A tyrosine on a helix near the start of the target chain sits at the heart of this site, with a run of strand residues beside it and acidic side chains farther out. The target is DNA polymerase subunit beta from Cyanobacteriota, and the binder is a helical minibinder of 63 residues. Every structure and binding effect described here is computed, and none is measured.

Target sequence: MTTEISDRTSNESHYRQIYHRLGTTPEQLAQFCQRWQIVELSLFGSILRDDFNMNSDVDLLVTFKPNHSWGLEFIQMREQLSTLFNRPVDLMTRQSIINSPNILRRENILDSAEVIYVQKLEFILSQES

Starting binder sequence: QSYYSKAYEIFVKLYKKYGKVDFEKFIEYLKEQGLVENMEDYKIIAAIIANYLRKEKRKKRLQ

The predicted pose of the binder on its target:
Amino acid sequence: MTTEISDRTSNESHYRQIYHRLGTTPEQLAQFCQRWQIVELSLFGSILRDDFNMNSDVDLLVTFKPNHSWGLEFIQMREQLSTLFNRPVDLMTRQSIINSPNILRRENILDSAEVIYVQKLEFILSQES
Amino acid sequence: QSYYSKAYEIFVKLYKKYGKVDFEKFIEYLKEQGLVENMEDYKIIAAIIANYLRKEKRKKRLQ
Repeated sequence: MTTEISDRTSNESHYRQIYHRLGTTPEQLAQFCQRWQIVELSLFGSILRDDFNMNSDVDLLVTFKPNHSWGLEFIQMREQLSTLFNRPVDLMTRQSIINSPNILRRENILDSAEVIYVQKLEFILSQES
Repeated sequence: QSYYSKAYEIFVKLYKKYGKVDFEKFIEYLKEQGLVENMEDYKIIAAIIANYLRKEKRKKRLQ
């Protein structure tokens, strides 16, 4: 029996496919991000590739509002995301990857990461130090 | 050129001209152009534009 999977090539369907893999909605994810003071969230790893499967983790880069520092709450946040996605979650700050001495891994992650949530677009364009 | 590419180009033109873009006014403009109808579209559009901006900054095209 031949099964034909219709791939949608339009850009507008790409993000809906991502949210299908995540098992959540943009609204639910935005509510989570607002609760945890997240200003930007990106995916990387297998969820963006064809080798994504039922055993795959969800790999995330997170950026928080300035002057927010989470201690033990980081573990709670990761557990809540794992419940939301019904998968193990690997949660890293974008800054920790930027600071990584592993050049190849750093560049691979940063080049391939896809933004799935942003609080304000001005955050990306504004380079205030 | 895709719908999301059009939104990206509009955003960049506004940002280059004014140095900032009010996201709510940008979305209102897209609604007037018939490009956005609901809140989930807003969040998806924002993420796509942000992703384009991140990729462009990696390539240093916005310098």

That tyrosine is the target's Y15, and binder residues I44, A47 and I48, all on the third helix, lie against it. The same helix continues across target V115 and V118 toward E107 and D111. Each variant is compared with the baseline, meaning the best design so far, which at first is the starting sequence.

## Variant 1: position 51

The replacement is N to M at position 51, midway along the binder's third helix. N51 rests against target E114 and V115 and hydrogen bonds to the V115 backbone.

The variant ranks far worse and is set aside. It yields no reliable pose, so its contacts cannot be read. Methionine is longer and has no amide, and a likely inference is that this spot needs a compact polar partner for the strand backbone.

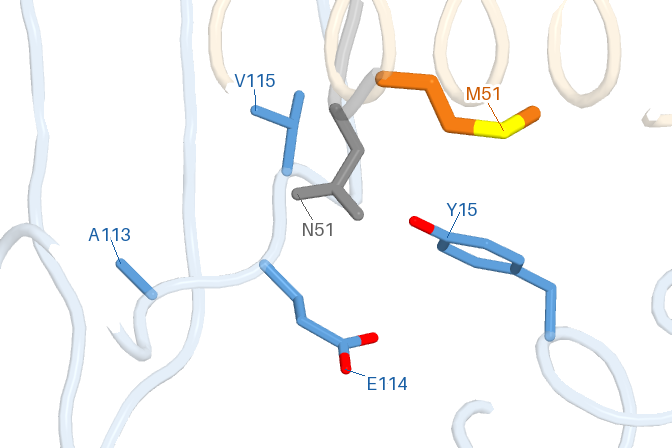
N to M at position 51, overlaid on the baseline pose, with the old side chain in gray, the new one in orange and target Y15, A113, E114 and V115 in blue. Only one of the repeated predictions is pictured each time, with dashes for its possible hydrogen bonds; some don't hold up in repeat predictions, and the text doesn't count them.

## Variant 2: position 58

Near the end of the third helix, the replacement is R to W at position 58. R58 forms salt bridges with target E107 and D111 and leans on L110.

Predicted affinity decreases, and R58 stays. Tryptophan lies against the same residues and hydrogen bonds to D111, but it is uncharged. Its broad ring apparently does not make up for the lost salt bridges.

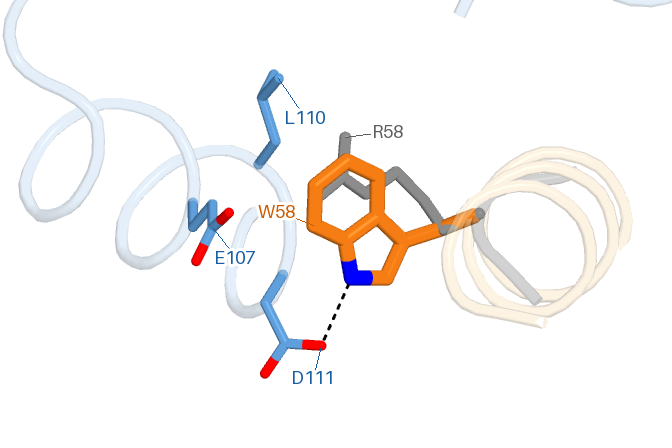
R to W at position 58, with target E107, L110 and D111.

## Variant 3: position 21

This variant changes V to K at position 21, in a binder loop. V21 has no lasting contact with the target.

The replacement is predicted to be deleterious and is dropped. Lysine finds no regular partner either, so the contacts do not explain the result. Valine may help support the binder's own fold.

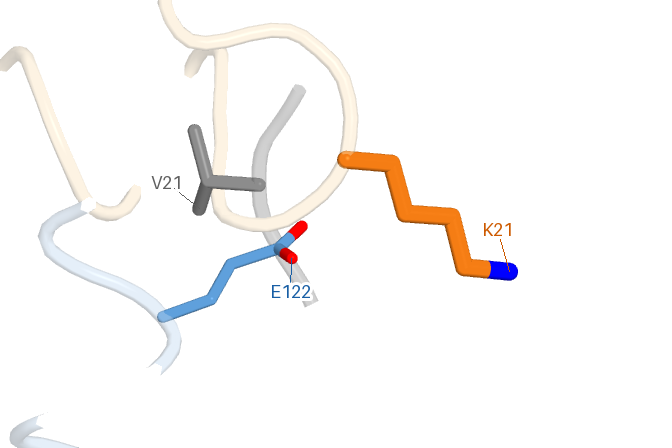
V to K at position 21, with target E122.

## Variant 4: position 58

The replacement is R to H at position 58, where the baseline arginine pairs with target E107 and D111 and touches L110.

The modelled interaction gets weaker, so the baseline holds. Histidine only rests against D111. Shorter than arginine and mostly uncharged at neutral pH, it probably lacks both the reach and the charge for this acidic patch.

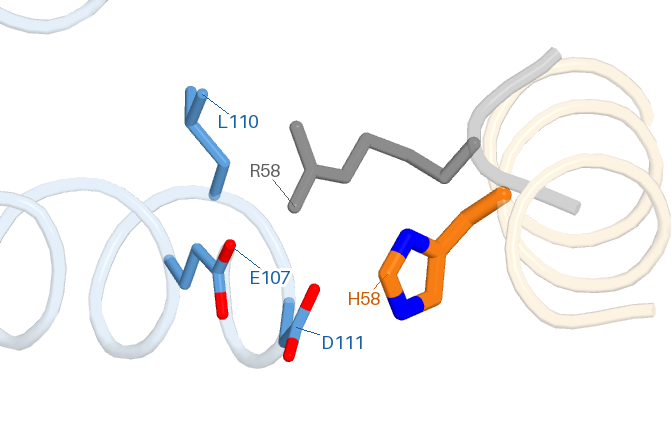
R to H at position 58, with target E107, L110 and D111.

## Variant 5: position 2

In the loop that begins the binder, the change is S to N at position 2. S2 only grazes target N11.

The variant ranks about the same and is not carried forward. N2 makes a backbone hydrogen bond to target E12. Such a bond does not need an asparagine side chain and may be worth little at a mobile chain end.

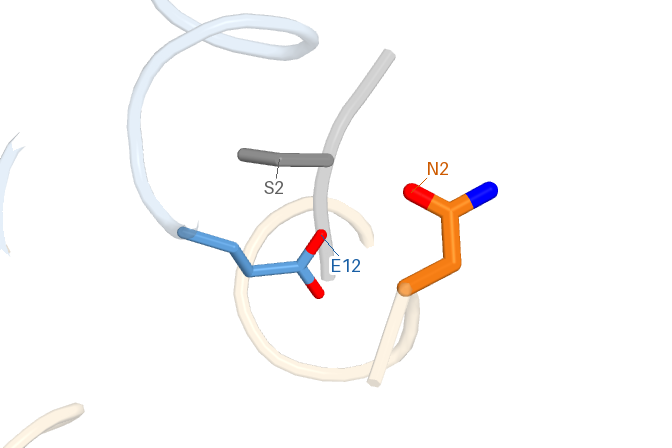
S to N at position 2, with the baseline binder overlaid on the new pose and target E12 drawn.

## Variant 6: position 22

The replacement is D to N at position 22, a binder loop residue with no persistent target contact.

It is predicted to be neutral, and D22 remains. N22 also stays clear of the target. Elsewhere, binder S5 gains a hydrogen bond to the backbone of target R8, while binder K55 loses one to the backbone of target D111. The charge at position 22 seems to matter little.

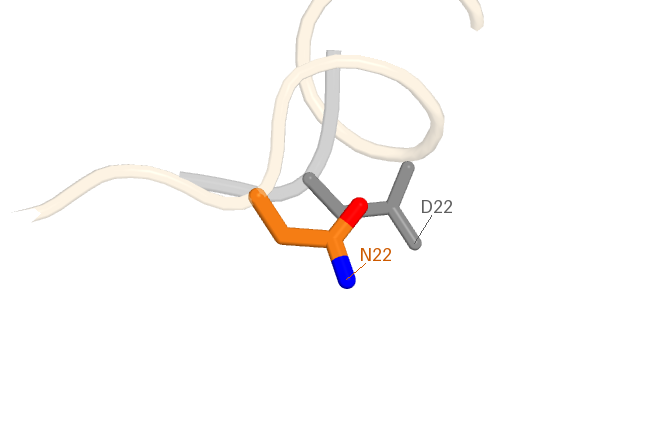
D to N at position 22, with the baseline binder overlaid on the new pose and no target residue near enough to draw.

## Variant 7: position 41

Early in the third helix, the change is D to E at position 41. D41 forms a salt bridge with target R16.

Predicted affinity is essentially unchanged, and the baseline keeps D41. Glutamate retains the charge but loses the bridge. Binder F23 and A50 gain contacts with target L125 and I124, respectively, while binder I44 leaves target Y15 and binder K55 loses its bond to the target's D111 backbone. These shifts may cancel, or the bridge may contribute little.

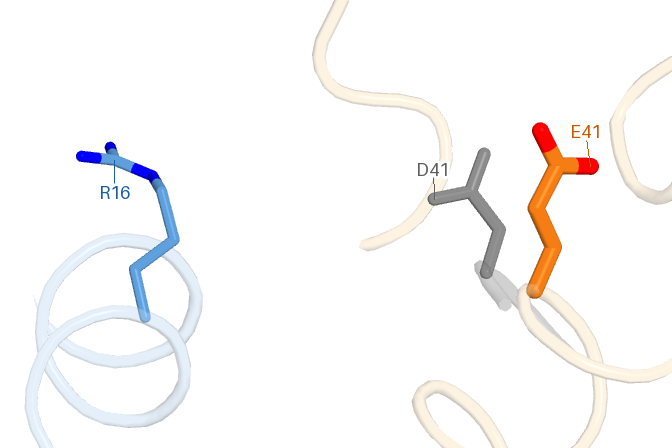
D to E at position 41, with target R16.

## Variant 8: position 58

This variant changes R to Y at position 58. The arginine lies over target L110, salt bridged to E107 and D111.

It ranks worse and is not kept. Tyrosine hydrogen bonds to the side chain and backbone of E107 and touches D111, and binder K57 gains a contact with target I124. Tryptophan, histidine and tyrosine all reach this patch without forming salt bridges, which suggests that arginine's advantage lies in its charge.

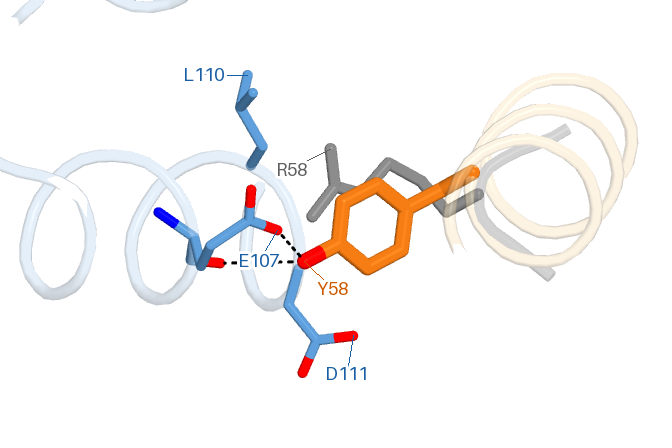
R to Y at position 58, with target E107, L110 and D111.

## Variant 9: position 5

On the binder's first helix, the replacement is S to D at position 5. S5 makes only glancing contact with target N11.

The modelled interaction gets stronger, and this variant becomes the baseline. D5 hydrogen bonds to both the backbone and the side chain of N11. A carboxylate reaches farther than a serine hydroxyl and accepts hydrogen bonds readily, so it plausibly secures the first helix against this part of the target.

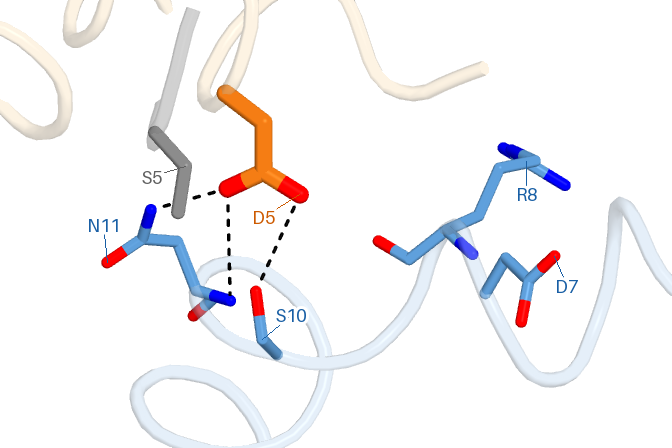
S to D at position 5, with the earlier binder overlaid on the new pose and target D7, R8, S10 and N11 drawn.

## Variant 10: position 55

With D5 in place, the change is K to Y at position 55, on the third helix. K55 bonds to the backbone of target D111 and A113 in the starting design but has no stable contact in the current baseline.

The ranking hardly moves, and K55 stays. Tyrosine does not settle on the target either, so this position appears to add little to the interface.

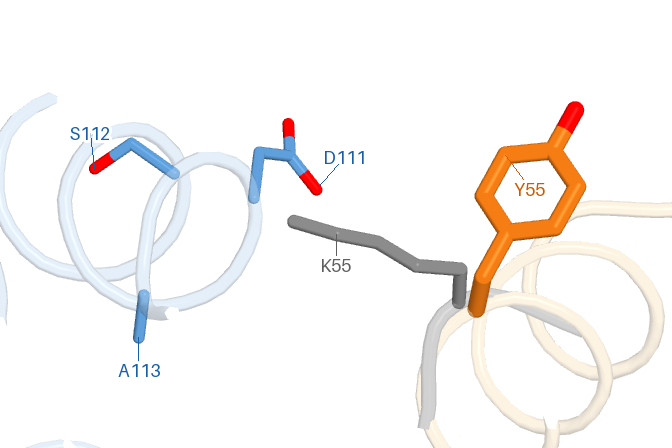
K to Y at position 55, with target D111, S112 and A113.

## Variant 11: position 2

The replacement is S to Q at position 2. In this baseline, S2 just brushes target E12.

The modelled interaction is about as strong as before, and serine is retained. Glutamine makes the same faint contact. Together with the asparagine result, this suggests that a longer polar side chain has little to gain here.

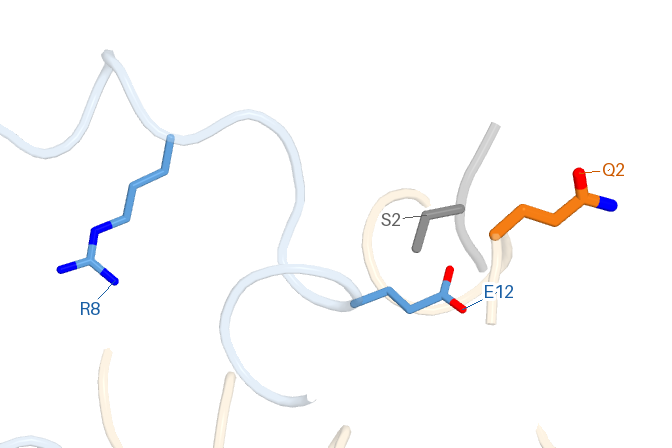
S to Q at position 2, with target R8 and E12.

## Variant 12: position 54

On the third helix, the change is R to A at position 54. R54 forms a salt bridge with target E40, hydrogen bonds to target Q127 and lies against target R94 despite their like charges.

Predicted affinity decreases sharply, and the baseline stands. Alanine holds none of these contacts. Binder F23 and A47 also part from target E122 and V115, respectively, and binder K57 loses its bond to the target's I124 backbone. The arginine probably both supplies a charge pair and helps seat the helix.

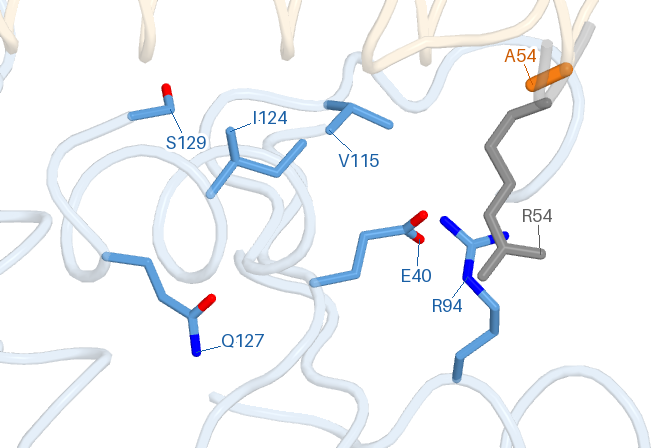
R to A at position 54, with target E40, R94, V115, I124, Q127 and S129.

## Variant 13: position 54

This variant changes R to K at position 54, where arginine engages target E40, R94 and Q127.

It is predicted to be deleterious, though less so than alanine, and R54 stays. Lysine keeps the bridge to target E40, remains near R94 and touches V115 and I124, but lacks the bond to Q127. Binder K43 gains a contact with target Y117. Meanwhile binder A50 leaves target V118, binder K57 loses a bond to the target's Q127 backbone, and binder R61 loses a salt bridge with target E107. Charge seems to be only part of the requirement, with arginine's flat, hydrogen-bonding guanidinium group likely supplying the rest.

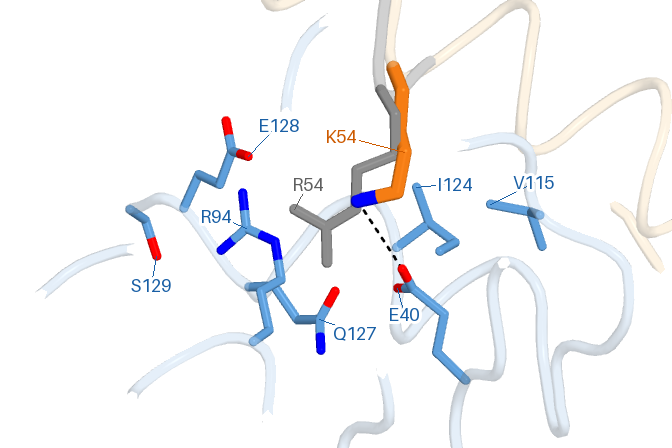
R to K at position 54, with target residues including E40, R94, V115, I124 and Q127.

## Variant 14: position 49

The replacement is I to V at position 49, on the third helix. I49 sits against target L121.

The effect is predicted to be neutral, and I49 is kept. Valine still reaches L121, although binder F23 loses contact with target E122. A slightly smaller branched hydrophobic residue appears to be enough.

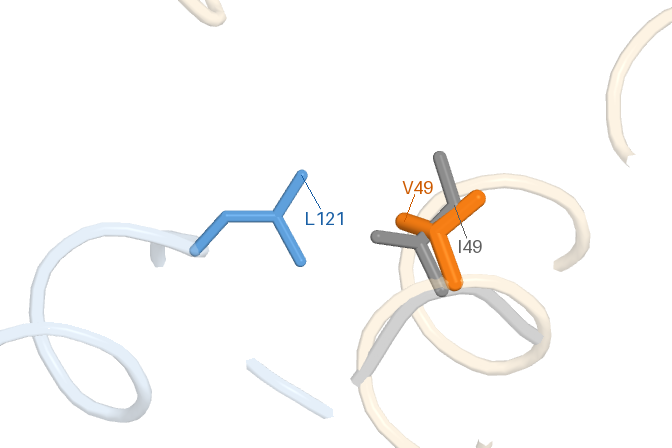
I to V at position 49, with target L121.

## Variant 15: position 1

At the binder's amino terminus, the change is Q to M at position 1. Q1 has no consistent partner on the target.

The variant ranks level with the baseline and is not adopted. Methionine is equally unattached, as might be expected at a loose chain end.

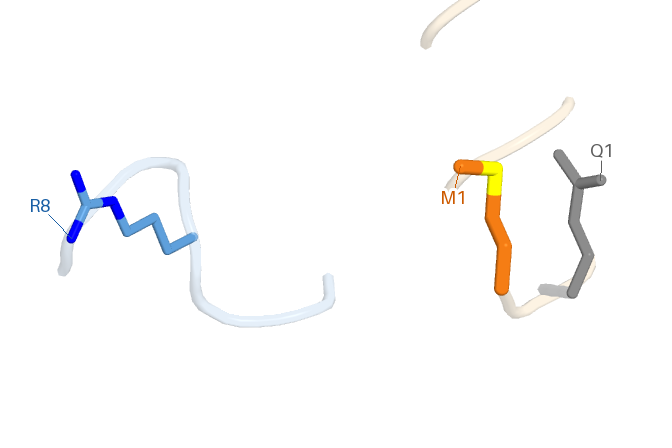
Q to M at position 1, with target R8.

## Variant 16: position 43

Toward the start of the third helix, the replacement is K to Y at position 43. K43 only skims target Y117, V118 and Q119.

Predicted affinity increases, and Y43 joins the baseline. Tyrosine nestles against target P26, E27, A30 and Y117 and hydrogen bonds to Q34, while binder A47 loses contact with target V115. The rigid ring probably fills the space between the target's helix and strand better than a flexible lysine, with its hydroxyl adding a polar tie.

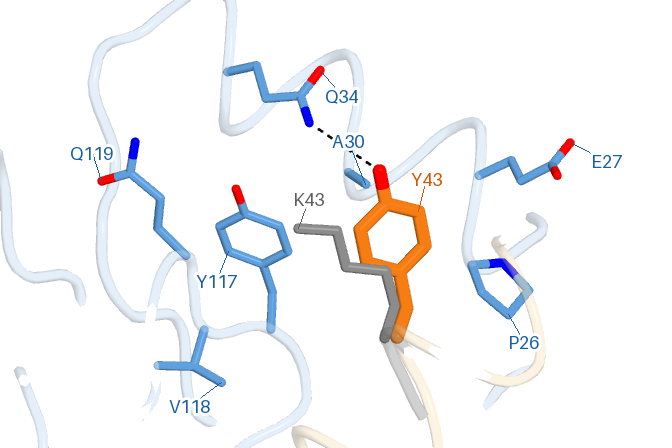
K to Y at position 43, with target P26, E27, A30, Q34, Y117, V118 and Q119.

## The best-ranked design and what the target favors

The best design of the series carries S to D at position 5 and K to Y at position 43. It ranks far better than the start, and its interface is predicted with confidence.

Final binder sequence: QSYYDKAYEIFVKLYKKYGKVDFEKFIEYLKEQGLVENMEDYYIIAAIIANYLRKEKRKKRLQ

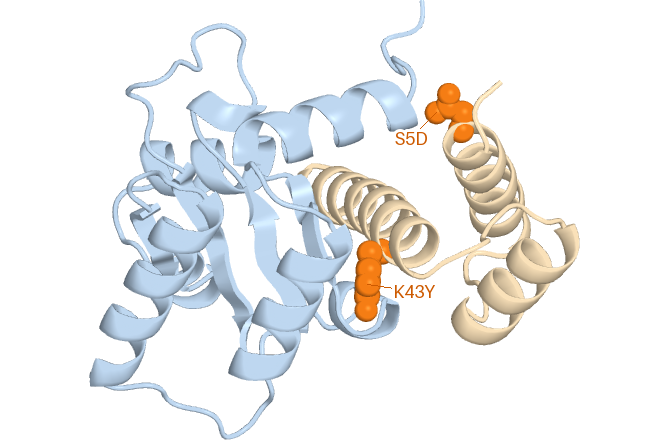
The whole final complex, with the target in pale blue, the binder in pale orange and the side chains that differ from the start as orange spheres.

The predictions favor a helix that lays a hydrophobic face across the target. Binder I44, A47 and I48 cover target Y15, while binder A50 meets target V115, V118 and I124. Binder I49 and L53, helped by F23, contact the target helix bearing L121 and L125. Of these binder positions only 49 is varied, and it tolerates valine.

Around that face, the predictions favor asparagine at 51 for the backbone of target V115, arginine at 54 for target E40, and arginine at 58 for target E107 and D111. They also favor a hydrogen bond acceptor, aspartate, at 5 beside target N11, and an aromatic ring with a polar tip, tyrosine, at 43 among target P26, Q34 and Y117.

The replacements to avoid most, on these predictions, are methionine at 51 and alanine at 54, followed by lysine at 54, aromatic residues at 58 and lysine at 21, even though position 21 makes no stable target contact. Those tried at binder positions 1, 2, 22, 41 and 55 leave predicted affinity about where it is.